Scientist: The target is a predicted HicB-family nuclease of the RNase H fold from Ruminococcus.

Target sequence: MAKYAYPAIFKAEKSGYSVSFPDISGCFTQGDTLEEAKDNSKDALCLMLYDIEEKGEAIPEVSKLKEIQAKCKDIACIINCDTSEYRSHFKKLGLH

Starting nanobody, numbered sequentially along the chain: QVQLVESGGGLVQAGGSLRLSCTASGRTSSIRSRAWFRQAPGKEREFLATVYKAIDMEYYMDSVKGRFTISRDKGKNTVYLQMDSLKPEDTAVYYCTAEAFGDDDVEYWGQGTQVTVSS

Here is the predicted structure of the unmutated complex.
Amino acid sequence: MAKYAYPAIFKAEKSGYSVSFPDISGCFTQGDTLEEAKDNSKDALCLMLYDIEEKGEAIPEVSKLKEIQAKCKDIACIINCDTSEYRSHFKKLGLH
Amino acid sequence: QVQLVESGGGLVQAGGSLRLSCTASGRTSSIRSRAWFRQAPGKEREFLATVYKAIDMEYYMDSVKGRFTISRDKGKNTVYLQMDSLKPEDTAVYYCTAEAFGDDDVEYWGQGTQVTVSS
């Protein structure tokens, strides 16, 4: 079981938000509202970190929110994740 | 509350291909993952592949990796299973599923579609 916190960038689009995690390559999501985008970002972060944990790979270093916010005009905030919630899902599928 | 309908099953020769479809309807906003399972005669139901709402990630059972591909359309109401290089051992009833995982672990299943691979 592990708890994580990573900065995410929320970019406004015509009909919602797109989300990226600067510290986690390939971790992207979106939402039609900021609230939905935040909910999806939690799932995206957790699933990606669960995959990293299960592969035995190094957990990415966490950038400081101030540094991320200084580099862009978009909304930046911390997303929290508890990977234990997702372990029960994978166990039901018969995956590691 | 969520209904899943599979289609695309049938009879195919070994080495052939099929594409299964699964359309979801009803209260789909709580669904966080979609998956395919199968059950061969005399065997337990087994997982094949899954995709997620929030992120473009896919997991496959080792025995089908490289032959089967799970995908979804832009509307996210339909999930596909492209099955290539089919073998007689792939003969089974194929089910699609939808899950709202976590503490309120609700799981939905379609009625299944038969795939028969002749040698």
């Amino acid at each position: 079981m592990a708890k994580y916190a990573y900065p995410a960038i929320f970019k406004a689009e015509k009909s919602g938000y797109s989300v990226s995690f600067p510290d986690i390559s390939g971790c992207f999501t979106q939402g039609d509202t900021l609230e939905e985008a935040k909910d999806n970002s939690k799932d995206a972060l957790c699933l990606m970190l669960y995959d990293i944990e299960e592969k035995g790979e190094a957990i990415p270093e966490v950038s400081k929110l101030k540094e991320i916010q200084a580099k862009c005009k978009d909304i930046a905030c911390i997303i929290n994740c508890d990977t234990s919630e997702y372990r029960s899902h994978f166990k039901k599928l018969g995956l590691h | 509350q969520v209904q899943l309908v599979e289609s695309g099953g049938g009879l195919v020769q070994a080495g052939g291909s099929l594409r299964l479809s699964c359309t979801a309807s009803g209260r789909t906003s709580s669904i966080r993952s979609r998956a395919w399972f199968r059950q061969a005669p005399g065997k337990e139901r087994e997982f094949l592949a899954t995709v997620y709402k929030a992120i473009d990630m896919e997991y496959y059972m080792d025995s089908v990796k490289g032959r089967f591909t799970i995908s979804r359309d832009k509307g996210k109401n339909t999930v596909y299973l492209q099955m290539d290089s089919l073998k007689p051992e792939d003969t089974a009833v194929y089910y699609c599923t939808a899950e709202a995982f976590g503490d309120d672990d609700v799981e939905y299943w379609g009625q299944g579609t038969q795939v028969t691979v002749s040698s």

All structures and outcomes here come from computational prediction, not from measurement.

What does I55K/Y59H do in the binder's CDR2?

Colleague: It is predicted to weaken binding, so the starting design stays. K55 still touches target A44 and L47, but brings a charge to that nonpolar patch. H59 keeps tyrosine's packing against target F90 and L95 but loses its hydrogen bond to D51. Either replacement could be responsible.

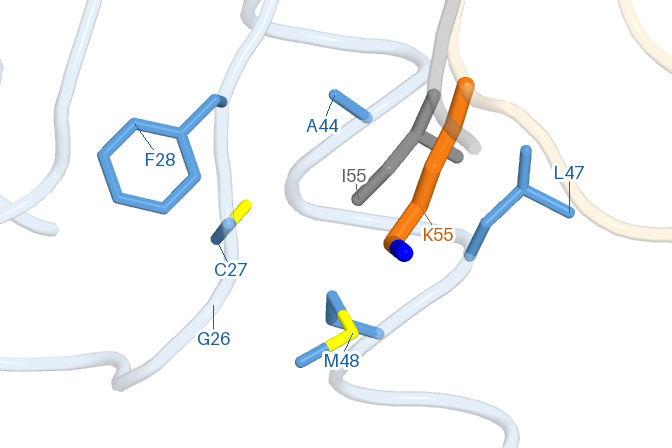
I55K beside target A44, L47 and M48, with the old side chain gray, the new one orange and target residues blue. Throughout, dashed lines are the polar contacts of just the one model drawn; the text goes by what most predictions agree on, which may be fewer bonds.

Scientist: And F101H/D105P in CDR3?

Colleague: This variant is expected to enhance affinity and becomes the running best. F101 lay against target Y86 and H89, whereas H101 meets target D39, plausibly a good neighbor for a polar ring. P105 gives up a marginal contact with target K92. Binder M61 gains target L95, while binder Y52 loses target H89. Neither replacement can be credited alone.

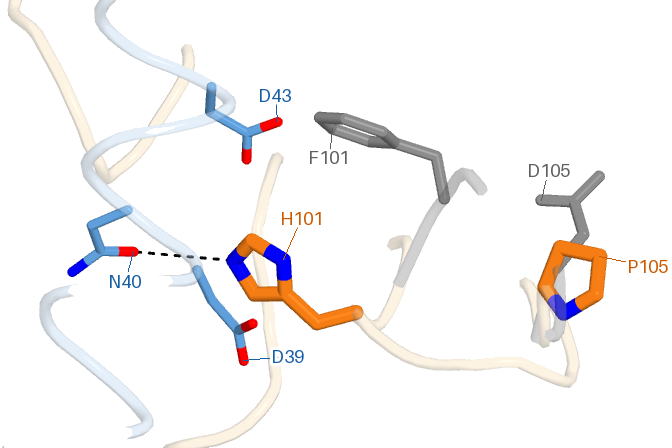
F101H/D105P near target D39, N40 and D43, with the old binder laid onto the new pose.

Scientist: What about S29N/A54E/I55V?

Colleague: Binding is predicted to weaken sharply, and the binder cannot be placed reliably. S29, in CDR1, had no stable contact. A54 sat against target N40, D43 and A44 with a backbone hydrogen bond to T29, so glutamate may be too large and acidic there. Valine also shortens the side chain facing target A44, L47 and M48.

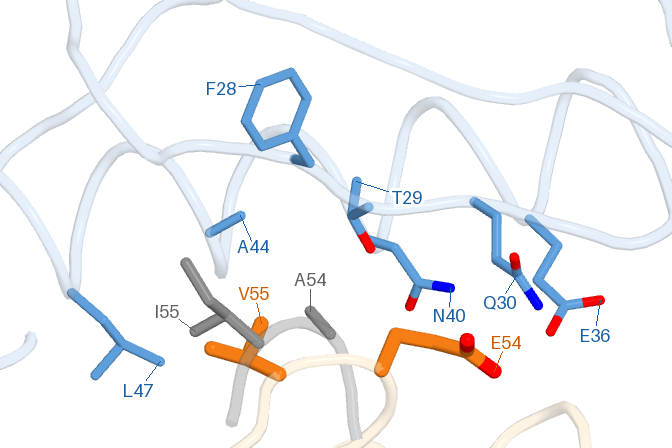
A54E/I55V laid onto the earlier pose, near target T29, N40, A44 and L47.

Scientist: How does Y52W/K53Y/A54N fare?

Colleague: It is expected to reduce affinity greatly, leaving no dependable pose. In the running best, Y52 rests on target L47 and F90, and K53 forms a salt bridge with target E36. The variant removes that positive charge and enlarges both CDR2 neighbors, which may crowd the loop.

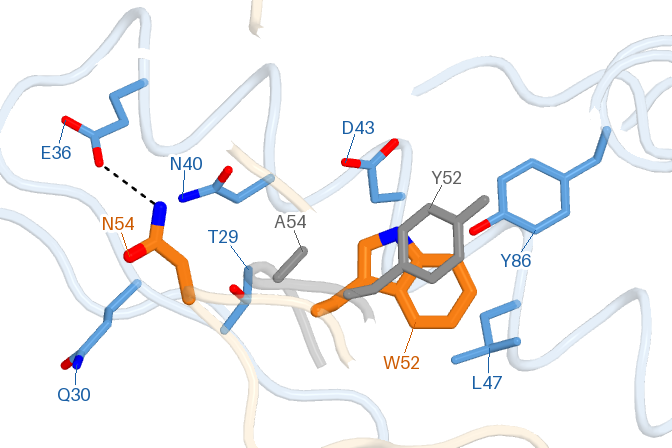
Y52W/A54N with target T29, N40, D43, L47 and Y86.

Scientist: And A54T/I55W?

Colleague: The pair is predicted to weaken binding severely, with the binder's placement uncertain. Threonine adds a branch where alanine fit closely against the target helix, and tryptophan may be too bulky for the patch that held I55.

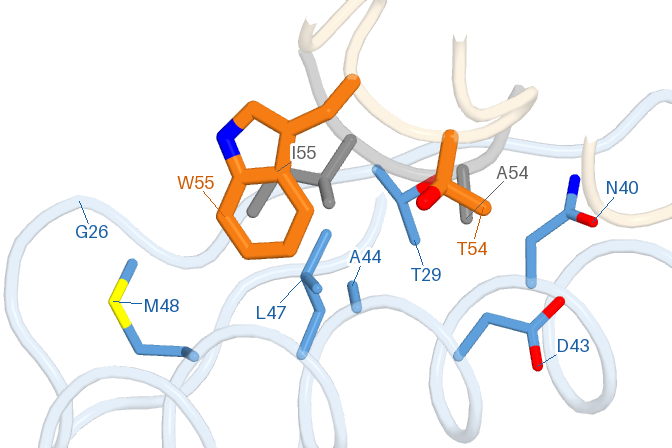
A54T/I55W with target T29, N40, A44 and M48.

Scientist: What happens with M57K/Y59M, further along CDR2?

Colleague: Predicted affinity is about the same, so neither is kept. M57 touched target L47, M48 and D51; lysine loses M48 but forms a salt bridge with D51. M59 retains target F90 and L95 but loses L47, Y50 and the hydrogen bond to D51. Binder H101 gains a hydrogen bond to target D43. Gains and losses may cancel.

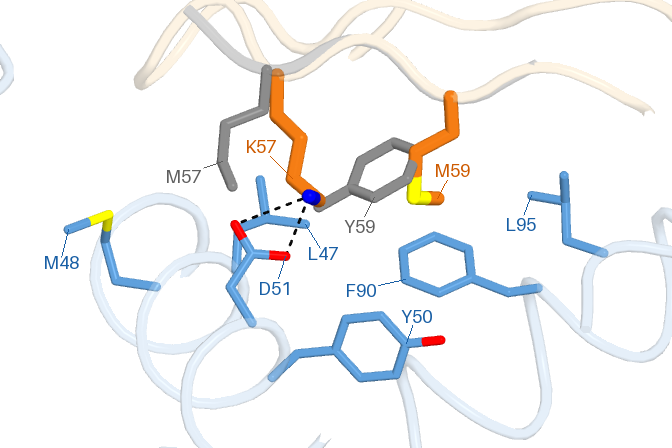
M57K/Y59M with target L47, D51, F90 and L95.

Scientist: What does R32V/I55N do?

Colleague: It is expected to reduce affinity substantially. R32, in CDR1, made a salt bridge with target D43 and a hydrogen bond to Y86, and valine can supply neither. N55 only grazes the patch that isoleucine covered. Binder K53 and H101 also lose their contacts, although Y52 regains a hydrogen bond to target H89.

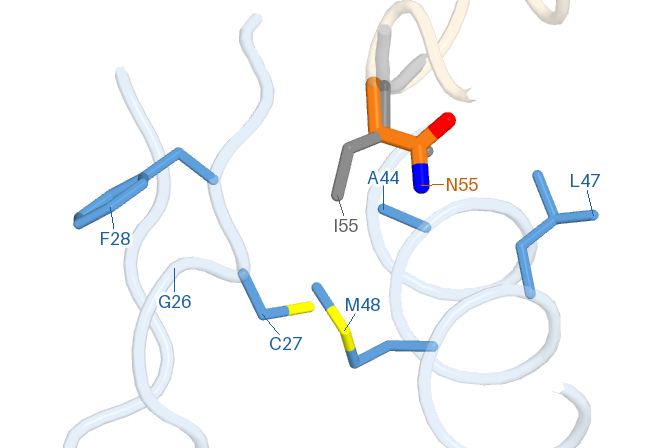
I55N with target F28, A44, L47 and M48.

Scientist: And I55N/M57K/H101R?

Colleague: Predicted binding hardly changes, and the running best stands. N55 again makes only light contact, while K57 pairs with target D51. R101 stays against target D39 and adds a hydrogen bond to N40 and a salt bridge with D43. Binder R32 loses its bonds to target D43 and Y86, so one arginine may be standing in for the other.

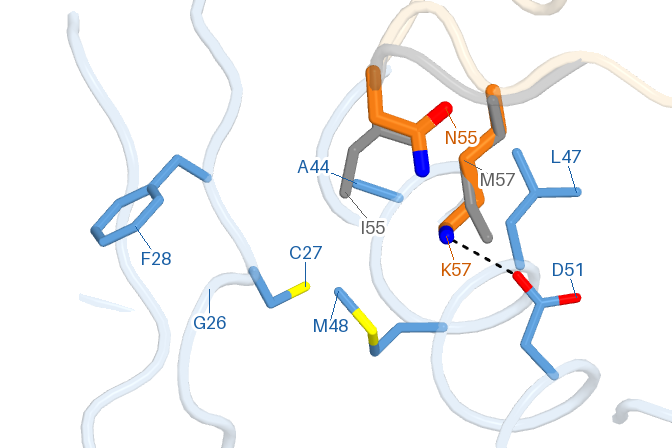
I55N/M57K with target A44, L47, M48 and D51.

Scientist: How about A54Y/I55F?

Colleague: This is predicted to weaken binding greatly, and no reliable pose emerges. Both side chains become aromatic. The space alanine occupied beside target N40 and A44 probably cannot take a ring while preserving the backbone bond to target T29.

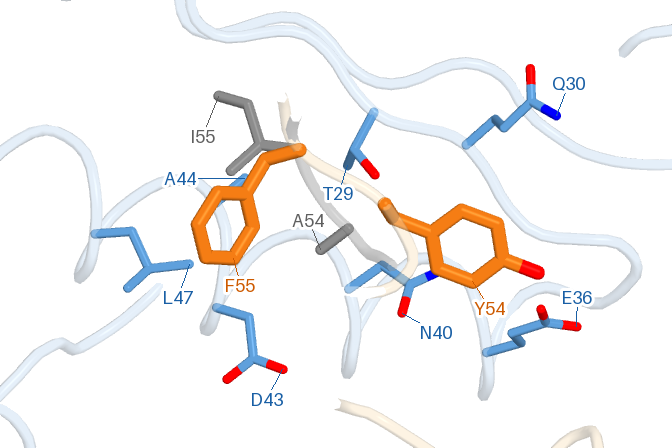
A54Y/I55F laid onto the earlier pose, near target T29, N40, A44 and L47.

Scientist: What comes of S33E/I55N?

Colleague: It is expected to enhance affinity, and both replacements join the running best. S33, in CDR1, had no lasting contact, whereas the longer glutamate lies against target H89 and hydrogen-bonds to it. N55 keeps target A44 but loses L47 and M48, and binder M57 loses target D51. The new bond is the likelier benefit, though no variant isolates it.

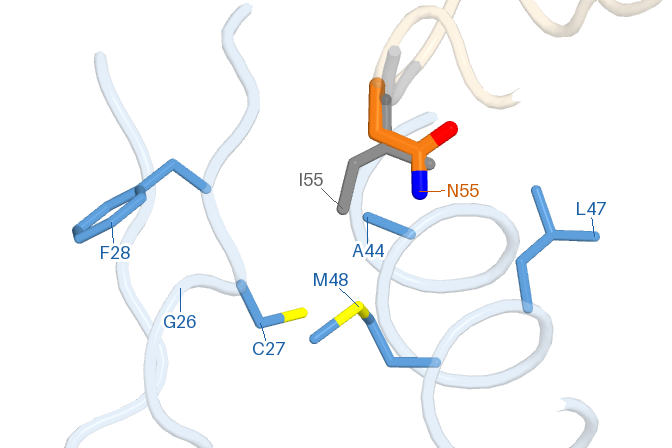
I55N with target A44, L47 and M48.

Scientist: And M57K/D103E?

Colleague: Expected affinity stays level, so the pair is set aside. M57 now touches just target L47; lysine adds M48 and a salt bridge with D51, and binder Y59 gains target Y50. CDR3 position 103 stays out of contact. The added contacts bring no clear predicted benefit.

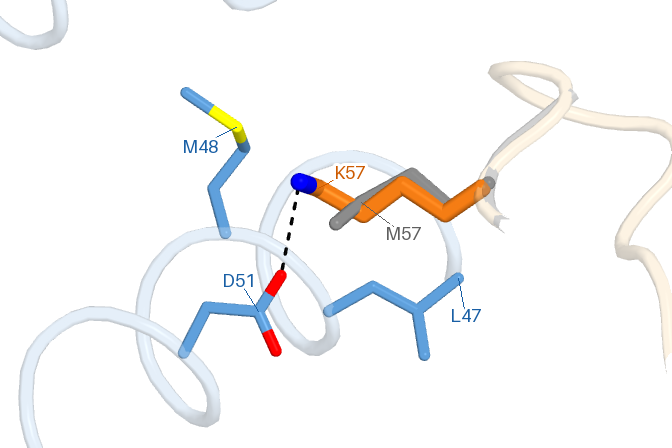
M57K with target L47, M48 and D51.

Scientist: What about M57K/E107L?

Colleague: Binding is predicted to weaken drastically, with no trustworthy pose. K57 is tolerated in other variants, which casts suspicion on E107L or the combination. But E107, in CDR3, had no stable target contact, so the contacts do not explain this.

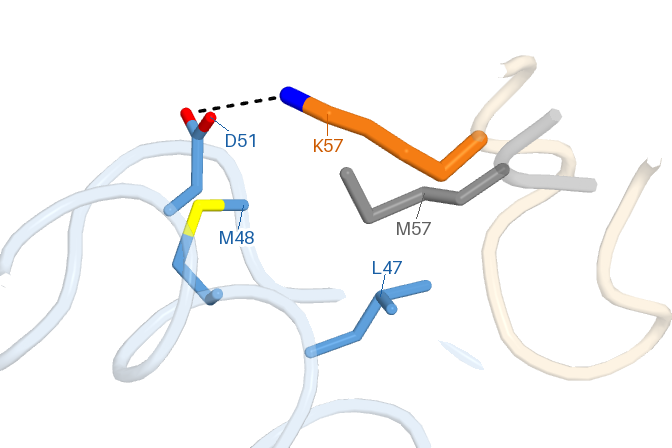
M57K near target L47, M48 and D51.

Scientist: How does K53Y/A54V do?

Colleague: It is expected to reduce affinity steeply, again without a settled pose. Tyrosine cannot reproduce lysine's salt bridge with target E36, and even valine may be too large for alanine's place against target N40 and A44.

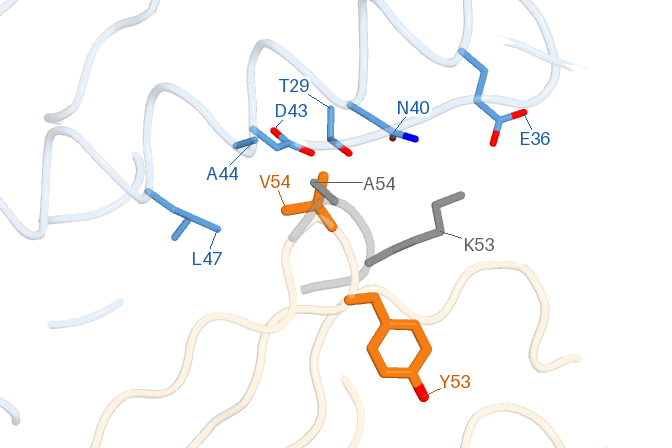
K53Y/A54V with target T29, E36, N40 and A44.

Scientist: And A100L/H101F in CDR3?

Colleague: Predicted binding is essentially unchanged, and neither is adopted. Position 100 makes no consistent contact either way. F101 rests on target D39, as histidine did, and also on D43, suggesting that this site accepts either ring.

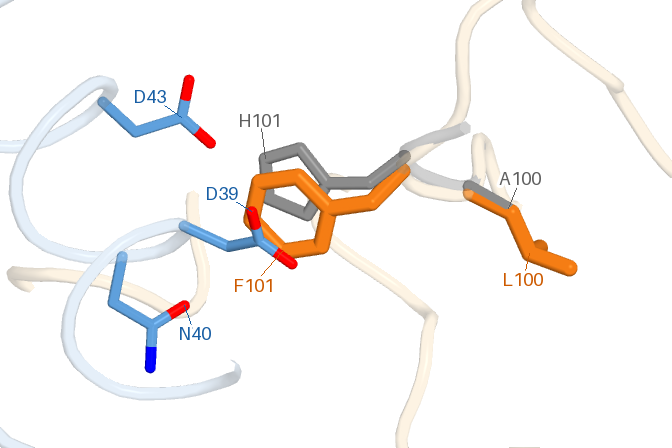
A100L/H101F with target D39, N40 and D43.

Scientist: What does R32F/Y52F do?

Colleague: It is predicted to weaken binding markedly. F32 only brushes target D43, losing arginine's salt bridge there and its hydrogen bond to target Y86. F52 keeps target L47 and F90 and adds Y86, while binder N55 and M57 lose their packing. As with R32V, the missing arginine is the likelier cause.

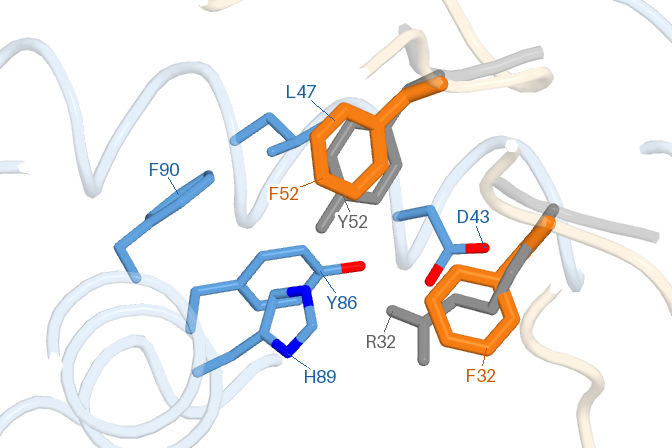
R32F/Y52F with target D43, L47, Y86 and F90.

Scientist: How about M57K/H101F?

Colleague: Affinity is expected to hold about steady, leaving the running best in place. K57 adds target M48 and the salt bridge with D51, and F101 adds target D43, while binder N55 slips off target A44.

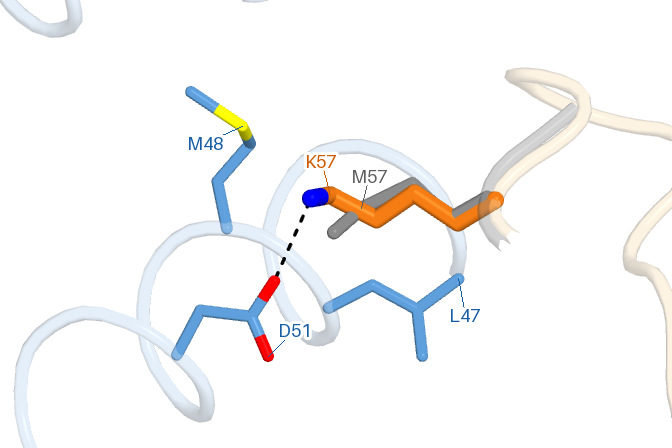
M57K beside target L47, M48 and D51.

Scientist: And P105G/V106I?

Colleague: No real change in binding is predicted, and neither is carried forward. These CDR3 positions have no persistent target contact before or after, which fits the outcome.

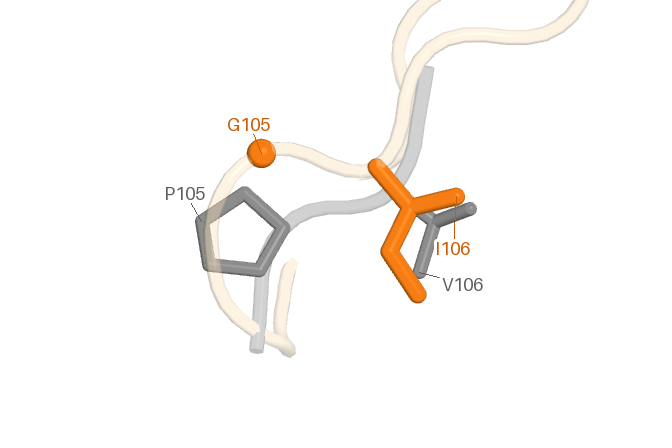
P105G/V106I, with no target residue close enough to be drawn.

Scientist: What happens with T28I/E33N/M57K?

Colleague: This variant is expected to reduce affinity. CDR1 position 28 stays out of contact, and K57 pairs with target D51. However, N33 loses glutamate's hydrogen bond and packing with target H89, perhaps because it is shorter and uncharged. Binder N55 also loses target A44. The result supports a role for E33 without proving it.

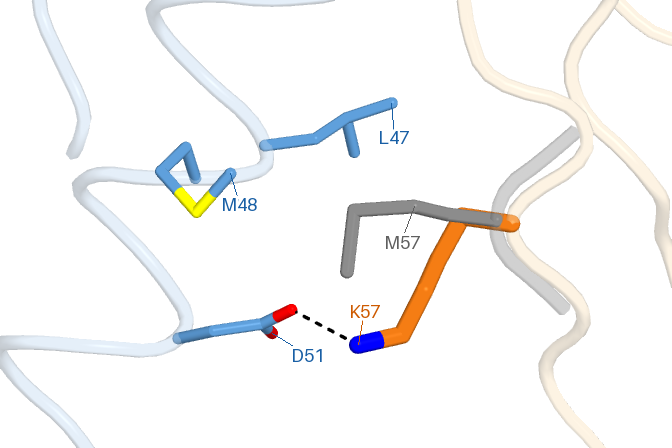
M57K with target L47, M48 and D51 nearby.

Scientist: And R34T/M57K/E58T?

Colleague: It is predicted to strengthen binding and becomes the running best. K57 keeps target L47 and adds M48 and the D51 salt bridge. Binder Y59 gains target Y50, while binder N55 loses target A44. Similar changes brought no gain earlier, so the threonines in CDR1 and CDR2 may help indirectly. Neither position contacts the target consistently, so the contacts leave the cause open.

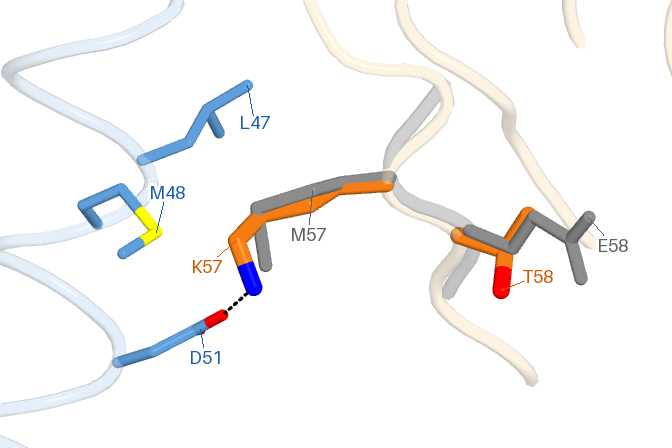
M57K/E58T with target L47, M48 and D51.

Scientist: Which design is best overall?

Colleague: That one, carrying S33E/R34T/I55N/M57K/E58T/F101H/D105P. Together these are expected to enhance affinity greatly over the start, and the predicted interface is confident.

Its sequence is: QVQLVESGGGLVQAGGSLRLSCTASGRTSSIRETAWFRQAPGKEREFLATVYKANDKTYYMDSVKGRFTISRDKGKNTVYLQMDSLKPEDTAVYYCTAEAHGDDPVEYWGQGTQVTVSS

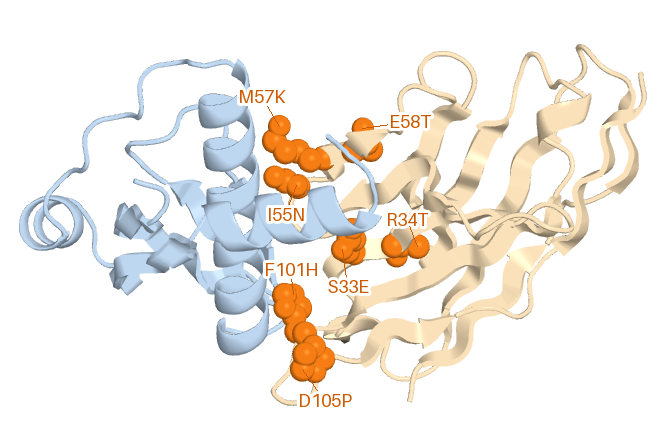
The final complex, with the target pale blue, the binder pale orange and side chains that differ from the start as orange spheres.

Scientist: What does this target want from a binder?

Colleague: The predictions favor positive side chains facing its acidic helix: binder R32 at target D43, K53 at E36 and K57 at D51, although methionine often does as well at 57. They also favor a glutamate at binder position 33 that reaches target H89.

For packing, they favor binder Y52 and Y59 over target L47 and F90, with Y59 also hydrogen-bonding to D51. The binder's nonpolar framework residues F47 and M61 cover the region around target L95. Binder position 101, beside target D39, appears to accept histidine, phenylalanine or arginine, and position 55 can be isoleucine or asparagine.

Binder position 54 seems best left as alanine, with its backbone bonded to target T29. Every variant that enlarges it is predicted to bind far more weakly, though each carries other replacements too. With the same caveat, the predictions argue against replacing binder R32, E33, K53 or E107.